Biochemist: Which surface does this antibody Fv cover? Its target is a DUF721 domain-containing protein from Capnocytophaga.

Target: MSRYNDEISLKEIISELFSQYNLNYGIDKIRTREAWVEIAGTGIVKYTDNVRLQGEKLFITLNNAALKENLSFRKSELAQLINDYLQKEVVKEIIFL

Starting Fv: VH: QVQLQESGPGLVKPSETLSLTCTVSGFSVSSDPLHWVRQAPGKGLEWLGVIWMDGATDYNTPFTSRLTISVDTSKNQFSLKLSSVTAADTAVYYCARDFFMAILHWGQGTLVTVSS VL: EIVLTQSPDFQSVTPKEKVTITCRASQSVRLNLHWYQQKPDQSPKLLIKHARYLESGIPSRFSGSGSGTDFTLTINSLEAEDAATYYCQQSYKLPLTFGQGTKLEIK

Folding the sequences together gives this model.
């Protein structure tokens, strides 16, 4: 699997995250996971255990403490980047677990 | 504040190994993908390779046999070694930090000249 | 390898005018296209990431647009300090590649 995005790897990455979410998630929940994968790239997604949209909060579970600390300083930029990908104001706050 | 600084010899003889170190502050070398990029005088930017948080590397095709990127977490540094250099390897070398696949923070660059 | 072709290679522009620089990719890179500014004897500086998201601290006169293969960097009211070389870069597939650069000068 490529460490950067490609057509096949995006579908495969979404499938790997699928076991953490059921098929009945809303369109915004699915599209927000896709945004994370597209924007973060496979190299960072490798350290992502879970992505869950609950209301306007996006919960991202990371299994690398240094990465978690680093991304926490840029939460607002990440939320804007995700919302730009979505072309919709879906995420108001990101919480790294 | 985030800083990256390249260091190493400015002059390297042909056929020898170019060796550079990037010292970082404001973040851990293990927290982000880290890149080397170079720019020959008067030319454009050329990506050399990346080292990932797990220590894996990917190199640009022309360099796969000559390039080694490595990390020293105890010193918060990562390095570049380019073997068998020629005059075509004369360039400004930049170390850089990735953020979501964009190259966010760049070092100041260090000129390496390959000459007898 | 994905080739990025910028246009124009060089442009001499009057202050306060609108400037448009294009970048064409040899295959789709979706939104994974970024723009950098490089002034003489300086490191590149990230301006626009993911085609259209302005990096923190960059003036709002800079904007980006496009997706897939065709991308545009726009400077809506050129200032003297914007004289520089501009590069696009794709991060969709390795190897990462840059456009050849567009040099802007002030008339």
């Amino acid at each position: 699997m490529s460490r950067y995005n490609d057509e096949i790897s995006l579908k495969e990455i979404i499938s790997e995250l699928f076991s953490q979410y059921n098929l009945n998630y809303g369109i915004d929940k699915i599209r927000t996971r896709e945004a994370w994968v597209e924007i973060a790239g496979t190299g960072i997604v490798k350290y992502t255990d879970n992505v869950r949209l609950q209301g306007e909060k996006l919960f991202i579970t990371l299994n690398n403490a240094a990465l978690k600390e680093n991304l926490s300083f840029r939460k607002s930029e990440l939320a804007q980047l995700i919302n730009d990908y979505l072309q919709k104001e879906v995420v108001k706050e990101i919480i790294f677990l | 504040q985030v800083q990256l600084q390249e260091s190493g010899p400015g002059l390297v003889k042909p056929s020898e190994t170019l060796s550079l170190t990037c010292t970082v502050s404001g973040f851990s070398v293990s927290s982000d993908p880290l890149h080397w990029v170079r720019q020959a005088p008067g030319k454009g930017l050329e990506w050399l390779g990346v080292i990932w948080m797990d220590g894996a590397t990917d190199y640009n095709t022309p360099f796969t046999s000559r390039l080694t990127i490595s990390v020293d977490t105890s010193k918060n540094q990562f390095s570049l070694k380019l073997s068998s250099v020629t005059a075509a390897d004369t360039a400004v070398y930049y170390c850089a930090r990735d953020f979501f696949m964009a190259i966010l923070h760049w070092g100041q660059g260090t000129l390496v000249t390959v000459s007898s | 390898e994905i080739v990025l072709t910028q246009s124009p290679d060089f442009q001499s522009v009057t202050p306060k005018e609108k400037v448009t620089i294009t970048c064409r990719a040899s295959q789709s890179v979706r939104l994974n296209l970024h723009w950098y500014q490089q002034k003489p004897d300086q490191s590149p500086k990230l301006l626009i990431k993911h085609a259209r998201y302005l990096e923190s601290g960059i003036p709002s006169r800079f904007s980006g647009s496009g997706s897939g293969t065709d991308f545009t960097l726009t400077i809506n009211s050129l200032e003297a300090e914007d004289a520089a070389t501009y590069y696009c870069q794709q991060s969709y597939k390795l190897p990462l590649t840059f456009g050849q650069g567009t040099k802007l000068e002030i008339k």

Structural biologist: A mostly helical surface mixing hydrophobic and charged side chains. Structures and binding outcomes alike are computed here, not measured. Antibody residues carry HC or LC for heavy or light chain, unprefixed residues are the target's, and numbering is sequential along each chain.

Biochemist: Does predicted binding rise after HC Trp52Tyr/LC Tyr53Phe?

Structural biologist: Yes, it rises, making this the current lead. The starting Fv cannot be placed reliably, but now HC Tyr52 rests on Gly43, and LC Phe53 lies along Glu77, Gln80, Leu81 and Asp84. Either replacement could be responsible.

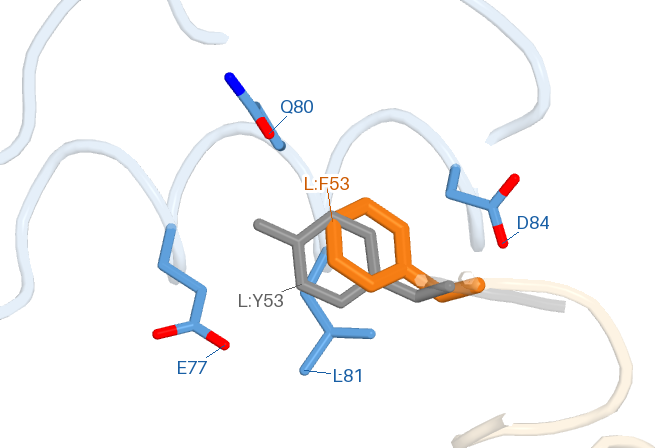
LC Tyr53Phe beside Glu77, Gln80, Leu81 and Asp84, with the old side chain gray, the new one orange and target residues blue. Here and below, any dashes link polar atoms that lie close in one sampled model; the discussion ignores those that don't recur across predictions.

Biochemist: Is HC Ser31Gln/LC His50Tyr a gain, a loss or neutral?

Structural biologist: A large predicted loss, with no dependable pose. In the current lead, HC Ser31 sits against Ala66, and LC His50 against Ile39 and Leu81. Both replacements add bulk, so crowding is plausible.

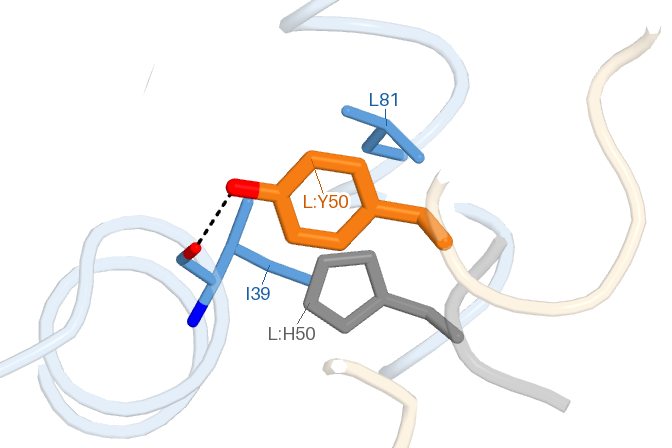
LC His50Tyr near Ile39 and Leu81.

Biochemist: Would you keep or drop HC Phe99Leu/HC Met101Ser?

Structural biologist: Keep it as the current lead; predicted binding improves. HC Leu99 holds on to Arg74 but leaves Leu78. Where HC Met101 leans on Gly41, serine hydrogen-bonds to the backbone of Ile39, Ala40 and Gly41, suggesting this helix end suits a small polar residue. HC Phe100 also trades Trp36, Ala40 and Ile44 for Arg74 and Glu77.

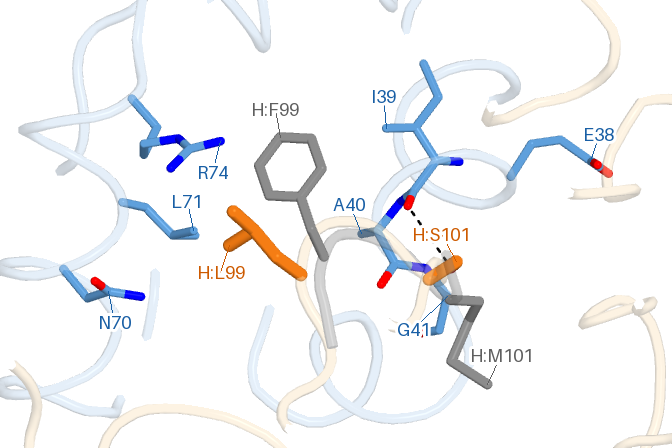
HC Phe99Leu/HC Met101Ser with Ile39, Ala40, Gly41 and Arg74.

Biochemist: How would you characterise HC Leu99Asp/LC Arg30Gly?

Structural biologist: Greatly impaired predicted binding, and the placement becomes uncertain. The design removes the leucine against Arg74 and the LC Arg30 salt bridge to Glu38. Aspartate near arginine sounds attractive, but burying its charge may be costly.

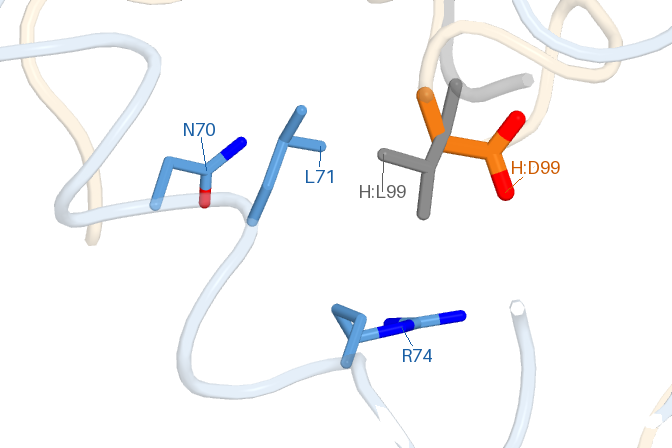
HC Leu99Asp laid onto the earlier design's pose, near Asn70, Leu71 and Arg74.

Biochemist: Does HC Leu99Trp/LC Phe53Ser improve binding?

Structural biologist: No, modelled binding is worse, and the pose shifts. HC Trp99 reaches beyond Arg74 to Leu78 and Leu81. However, LC Ser53 only grazes Glu77 and Leu81, whereas phenylalanine covers Gln80, Leu81 and Asp84. Losing that cover may outweigh the added packing.

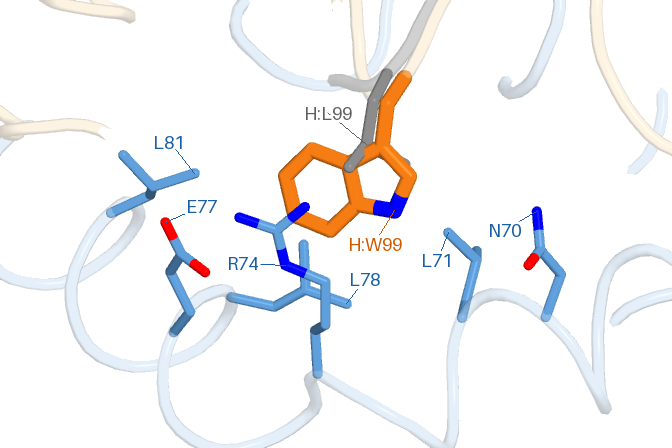
HC Leu99Trp with Arg74, Leu78 and Leu81.

Biochemist: Does LC Lys49Arg/LC His50Lys/LC Phe53Leu match, exceed or fall short of the current lead?

Structural biologist: It falls far short in predicted binding, and no reliable pose emerges. It alters the LC Lys49 salt bridge to Glu77, the LC His50 contact with Ile39 and the LC Phe53 ring over Leu81 together, so the cause is unresolved.

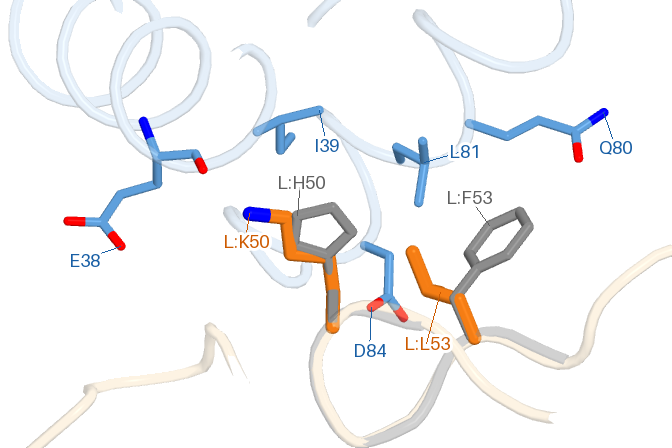
LC His50Lys/LC Phe53Leu laid onto the earlier design's pose, near Ile39, Gln80, Leu81 and Asp84.

Biochemist: Does binding rise with HC Met53Ile/HC Leu99Phe/HC Ser101Met?

Structural biologist: No, it is predicted to fall sharply. HC Ile53 adds Asn64 to the Tyr47 and Leu67 contacts, and HC Phe99 adds Leu81 to Arg74. But HC Met101 loses the backbone hydrogen bonds, and HC Phe100 returns to Trp36, Ala40 and Ile44. The extra packing apparently cannot compensate.

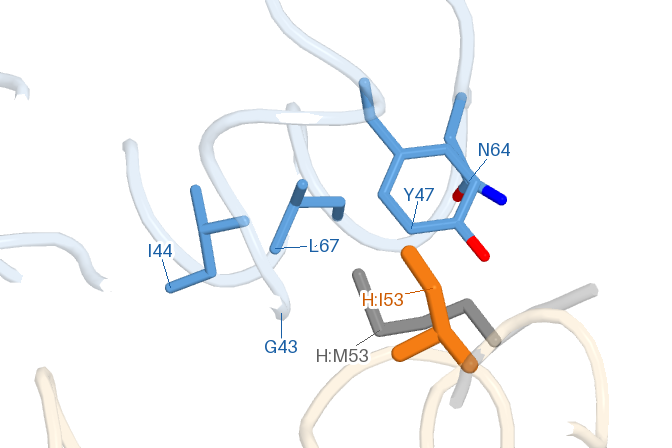
HC Met53Ile with Tyr47, Asn64 and Leu67.

Biochemist: Gain, loss or neutral for HC Met53Asp/HC Asp54Trp?

Structural biologist: A large predicted loss, without a trustworthy pose. A charge replaces HC Met53 against Tyr47 and Leu67, while a bulky ring replaces HC Asp54, which hydrogen-bonds to Tyr47. This patch probably prefers the existing order of hydrophobic and polar residues.

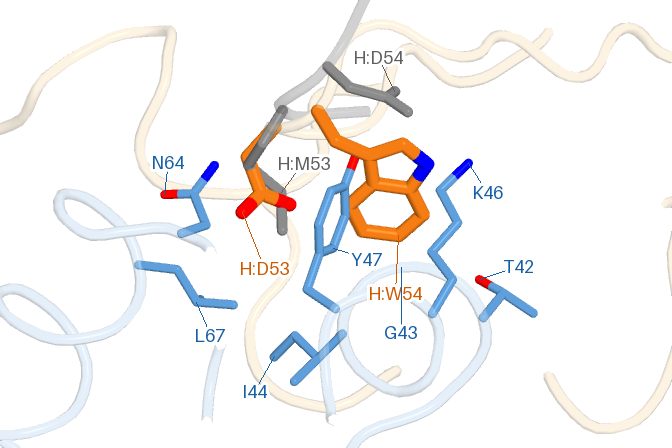
HC Met53Asp/HC Asp54Trp laid onto the earlier design's pose, near Lys46, Tyr47 and Leu67.

Biochemist: Would you keep HC Tyr52Trp/LC Asn32Arg?

Structural biologist: Drop it; predicted binding suffers. LC Asn32 hydrogen-bonds to Glu38, where arginine offers a salt bridge, packing and a backbone hydrogen bond. HC Trp52 still meets Gly43. Meanwhile HC Asp54 gains a salt bridge to Lys46 but loses packing and a hydrogen bond with Tyr47, which may be the cost.

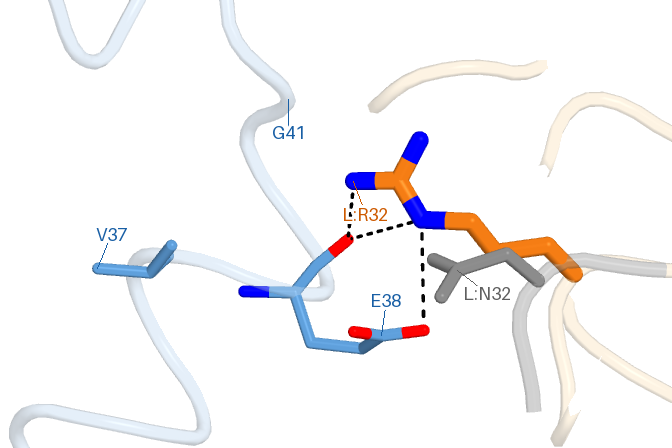
LC Asn32Arg with Val37, Glu38 and Gly41.

Biochemist: Characterise HC Ser31Asp on its own.

Structural biologist: Severely impaired binding in the prediction. Serine fits against Ala66 and Asn70, whereas aspartate only brushes them and Leu67. A carboxylate probably sheds water here without finding a positive partner.

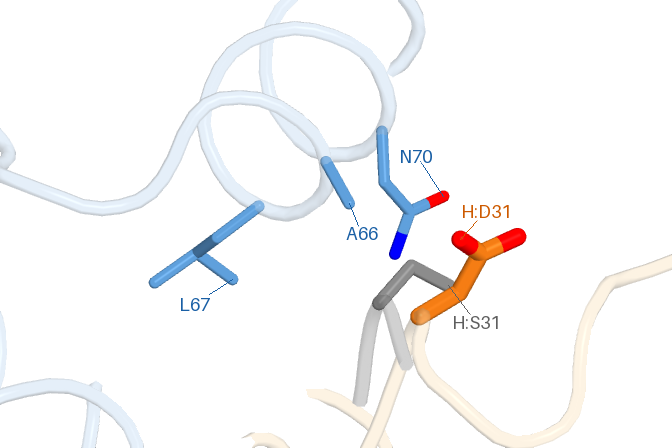
HC Ser31Asp with Ala66, Leu67 and Asn70.

Biochemist: Does HC Met53Leu improve binding?

Structural biologist: Yes, it is predicted to, and it becomes the current lead. Leucine touches Tyr47 and Leu67 just as methionine does, and neighbouring HC Asp54 gains the Lys46 salt bridge without giving up Tyr47. The less flexible side chain may seat this loop better.

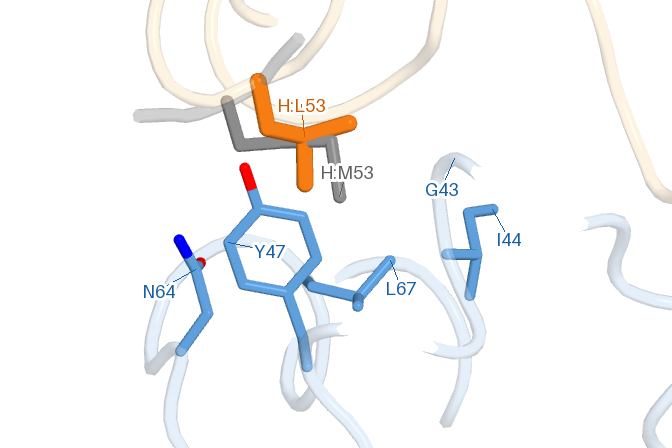
HC Met53Leu with Tyr47 and Leu67.

Biochemist: How does LC His50Ser/LC Phe53Val compare with the current lead?

Structural biologist: Its computed binding falls far short. LC Ser50 loses Ile39 and merely skims Leu81, while LC Val53 keeps Leu81 and Asp84 but loses Gln80. HC Ser101 also stops hydrogen-bonding to Ile39. The smaller side chains seem to underfill the interface.

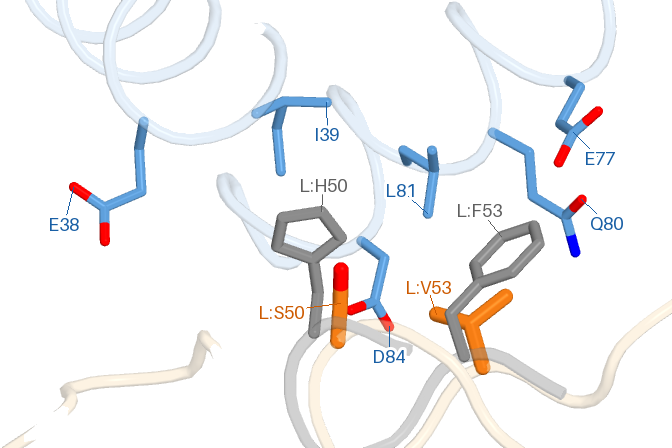
LC His50Ser/LC Phe53Val with Ile39, Gln80, Leu81 and Asp84.

Biochemist: Does binding rise after HC Arg97Gly/HC Leu99Pro/LC Glu55Asp?

Structural biologist: No, predicted binding falls steeply, leaving the pose undefined. In the current lead, HC Arg97 hydrogen-bonds to Asn70 despite lying near Arg74, HC Leu99 contacts Arg74, and LC Glu55 sits near Glu77. Glycine and proline may distort the third heavy-chain loop, outweighing any relief of charge repulsion.

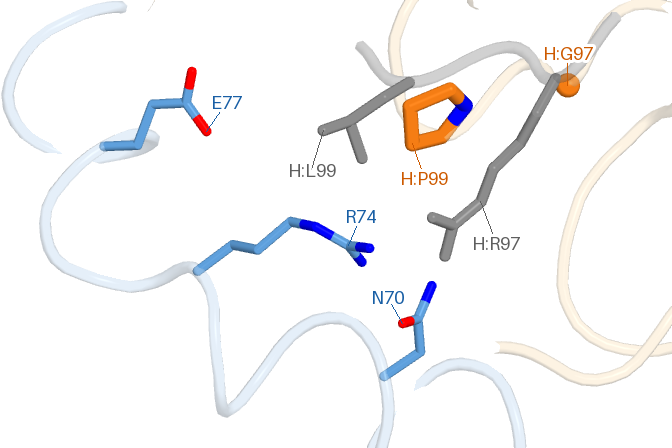
HC Arg97Gly/HC Leu99Pro laid onto the earlier design's pose, near Asn70, Arg74 and Glu77.

Biochemist: How would you label HC Phe100Leu/HC Leu104Glu/LC Asn32Ser?

Structural biologist: A predicted gain, so it becomes the current lead. HC Phe100 spreads from Ile39 across the helix bearing Leu71 and Leu81; leucine concentrates on Ile39, Ala40 and Leu71. HC Leu104 has no steady contact, but glutamate forms a salt bridge with Arg74, albeit near Glu77. LC Ser32 keeps the Glu38 hydrogen bond, and both it and LC Leu31 gain backbone bonds there. Any of these could contribute.

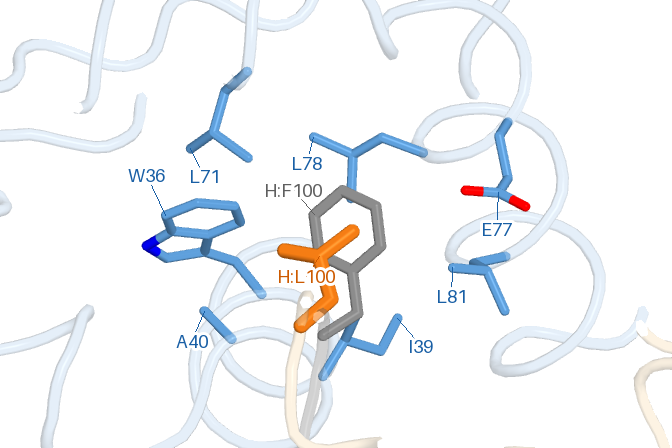
HC Phe100Leu with Ile39, Ala40, Leu71 and Leu78.

Biochemist: Keep or drop LC Arg30Gly alone?

Structural biologist: Either way; predicted binding hardly shifts, and the current lead stays. Arginine lies against Glu38, which glycine scarcely reaches, so that contact looks dispensable. This points toward HC Leu99Asp in the earlier paired loss, although the background differs.

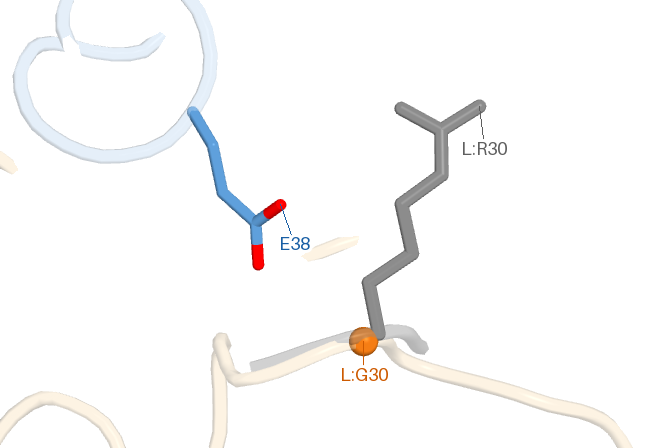
LC Arg30Gly beside Glu38.

Biochemist: What is the outcome of HC Pro33Phe/LC Leu31Gln?

Structural biologist: Essentially unchanged predicted binding, so neither is carried forward. HC Phe33 adds Gly43 to the Ile44 contact, and LC Gln31 preserves the Tyr85 packing and backbone bond to Glu38. Elsewhere, HC Leu99 gains packing while HC Asp54 loosens from Tyr47, perhaps cancelling out.

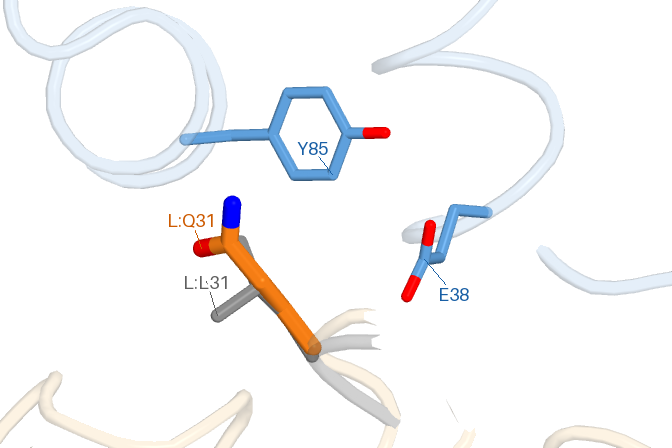
LC Leu31Gln with Glu38 and Tyr85.

Biochemist: Does HC Tyr52Trp/HC Ser101Met improve binding?

Structural biologist: No, it is expected to make binding worse. Either ring rests on Gly43, but HC Met101 exchanges hydrogen bonds to the target backbone for simple contact with Ala40 and Gly41. LC Leu31 and LC Ser32 also lose their backbone bonds to Glu38. Lost hydrogen bonding is a likely cause, though neither replacement is isolated.

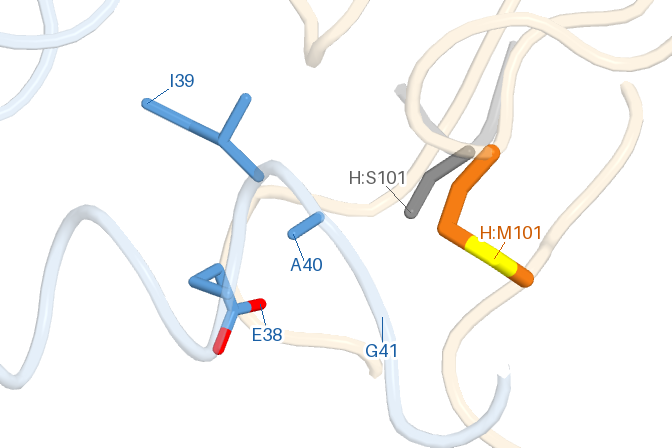
HC Ser101Met with Glu38, Ile39, Ala40 and Gly41.

Biochemist: Does HC Asp32Tyr/LC Tyr92Leu/LC Leu96Trp retain, exceed or fall short of the current lead's binding?

Structural biologist: It exceeds it in the prediction and is carried forward. HC Tyr32 keeps aspartate's hydrogen bond to Asn70 and adds packing there. LC Leu92 meets Glu38, whereas tyrosine has no steady target contact. Both additions may help. Neither LC Leu96 nor LC Trp96 consistently touches the target, so contacts explain no role for that replacement.

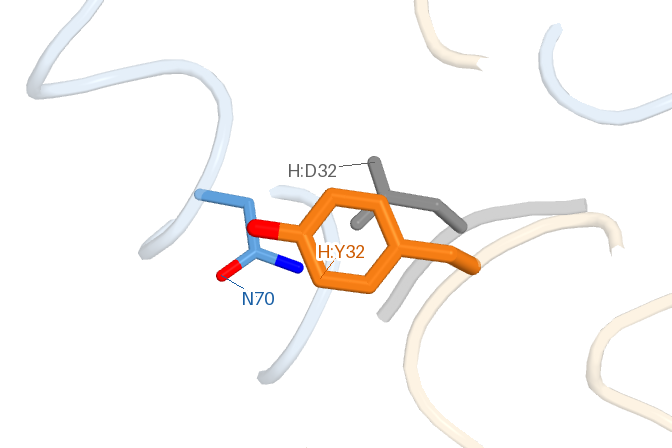
HC Asp32Tyr beside Asn70.

Biochemist: Which design is best overall?

Structural biologist: That one, with a confidently modelled interface and far better predicted binding than the start. It carries HC Asp32Tyr/Trp52Tyr/Met53Leu/Phe99Leu/Phe100Leu/Met101Ser/Leu104Glu and LC Asn32Ser/Tyr53Phe/Tyr92Leu/Leu96Trp.

Final Fv: VH: QVQLQESGPGLVKPSETLSLTCTVSGFSVSSYPLHWVRQAPGKGLEWLGVIYLDGATDYNTPFTSRLTISVDTSKNQFSLKLSSVTAADTAVYYCARDLLSAIEHWGQGTLVTVSS VL: EIVLTQSPDFQSVTPKEKVTITCRASQSVRLSLHWYQQKPDQSPKLLIKHARFLESGIPSRFSGSGSGTDFTLTINSLEAEDAATYYCQQSLKLPWTFGQGTKLEIK

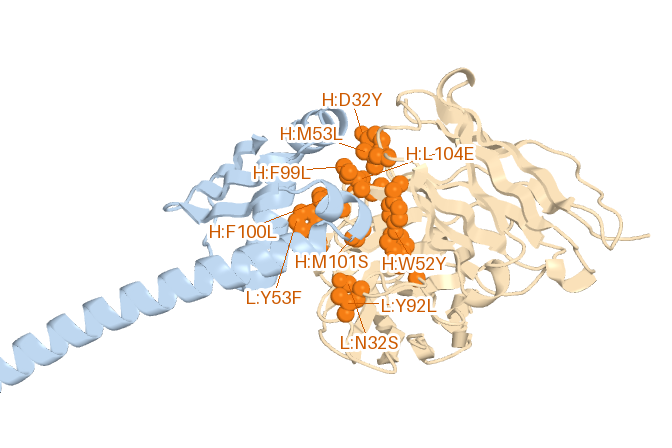
The final complex, with the target pale blue, the antibody pale orange and side chains that differ from the start as orange spheres.

Biochemist: So what does this target want from a binder?

Structural biologist: The predictions favor moderately sized hydrophobic residues in the middle: HC Leu99 against Leu71 and Arg74, and HC Leu100 among Ile39, Ala40, Ile44, Leu71 and Leu78. Beside them, they favor small hydrogen-bonding residues, HC Ser101 for the backbone from Ile39 to Gly41 and LC Ser32 for Glu38.

Further out, they favor HC Leu53 on Tyr47, and rings: LC His50 and LC Phe53 over Leu81, HC Tyr32 on Asn70 and HC Tyr52 on Gly43. Opposite charges pair HC Asp54 with Lys46, HC Glu104 with Arg74 and LC Lys49 with Glu77.

Most of these preferences are inferred from combined replacements; the clearest are leucine over methionine at HC 53 and serine over aspartate at HC 31. More tentatively, the predictions favor avoiding aspartate at HC 53 or HC 99, proline at HC 99, tryptophan at HC 52, methionine at HC 101, and loss of the rings at LC 50 and LC 53.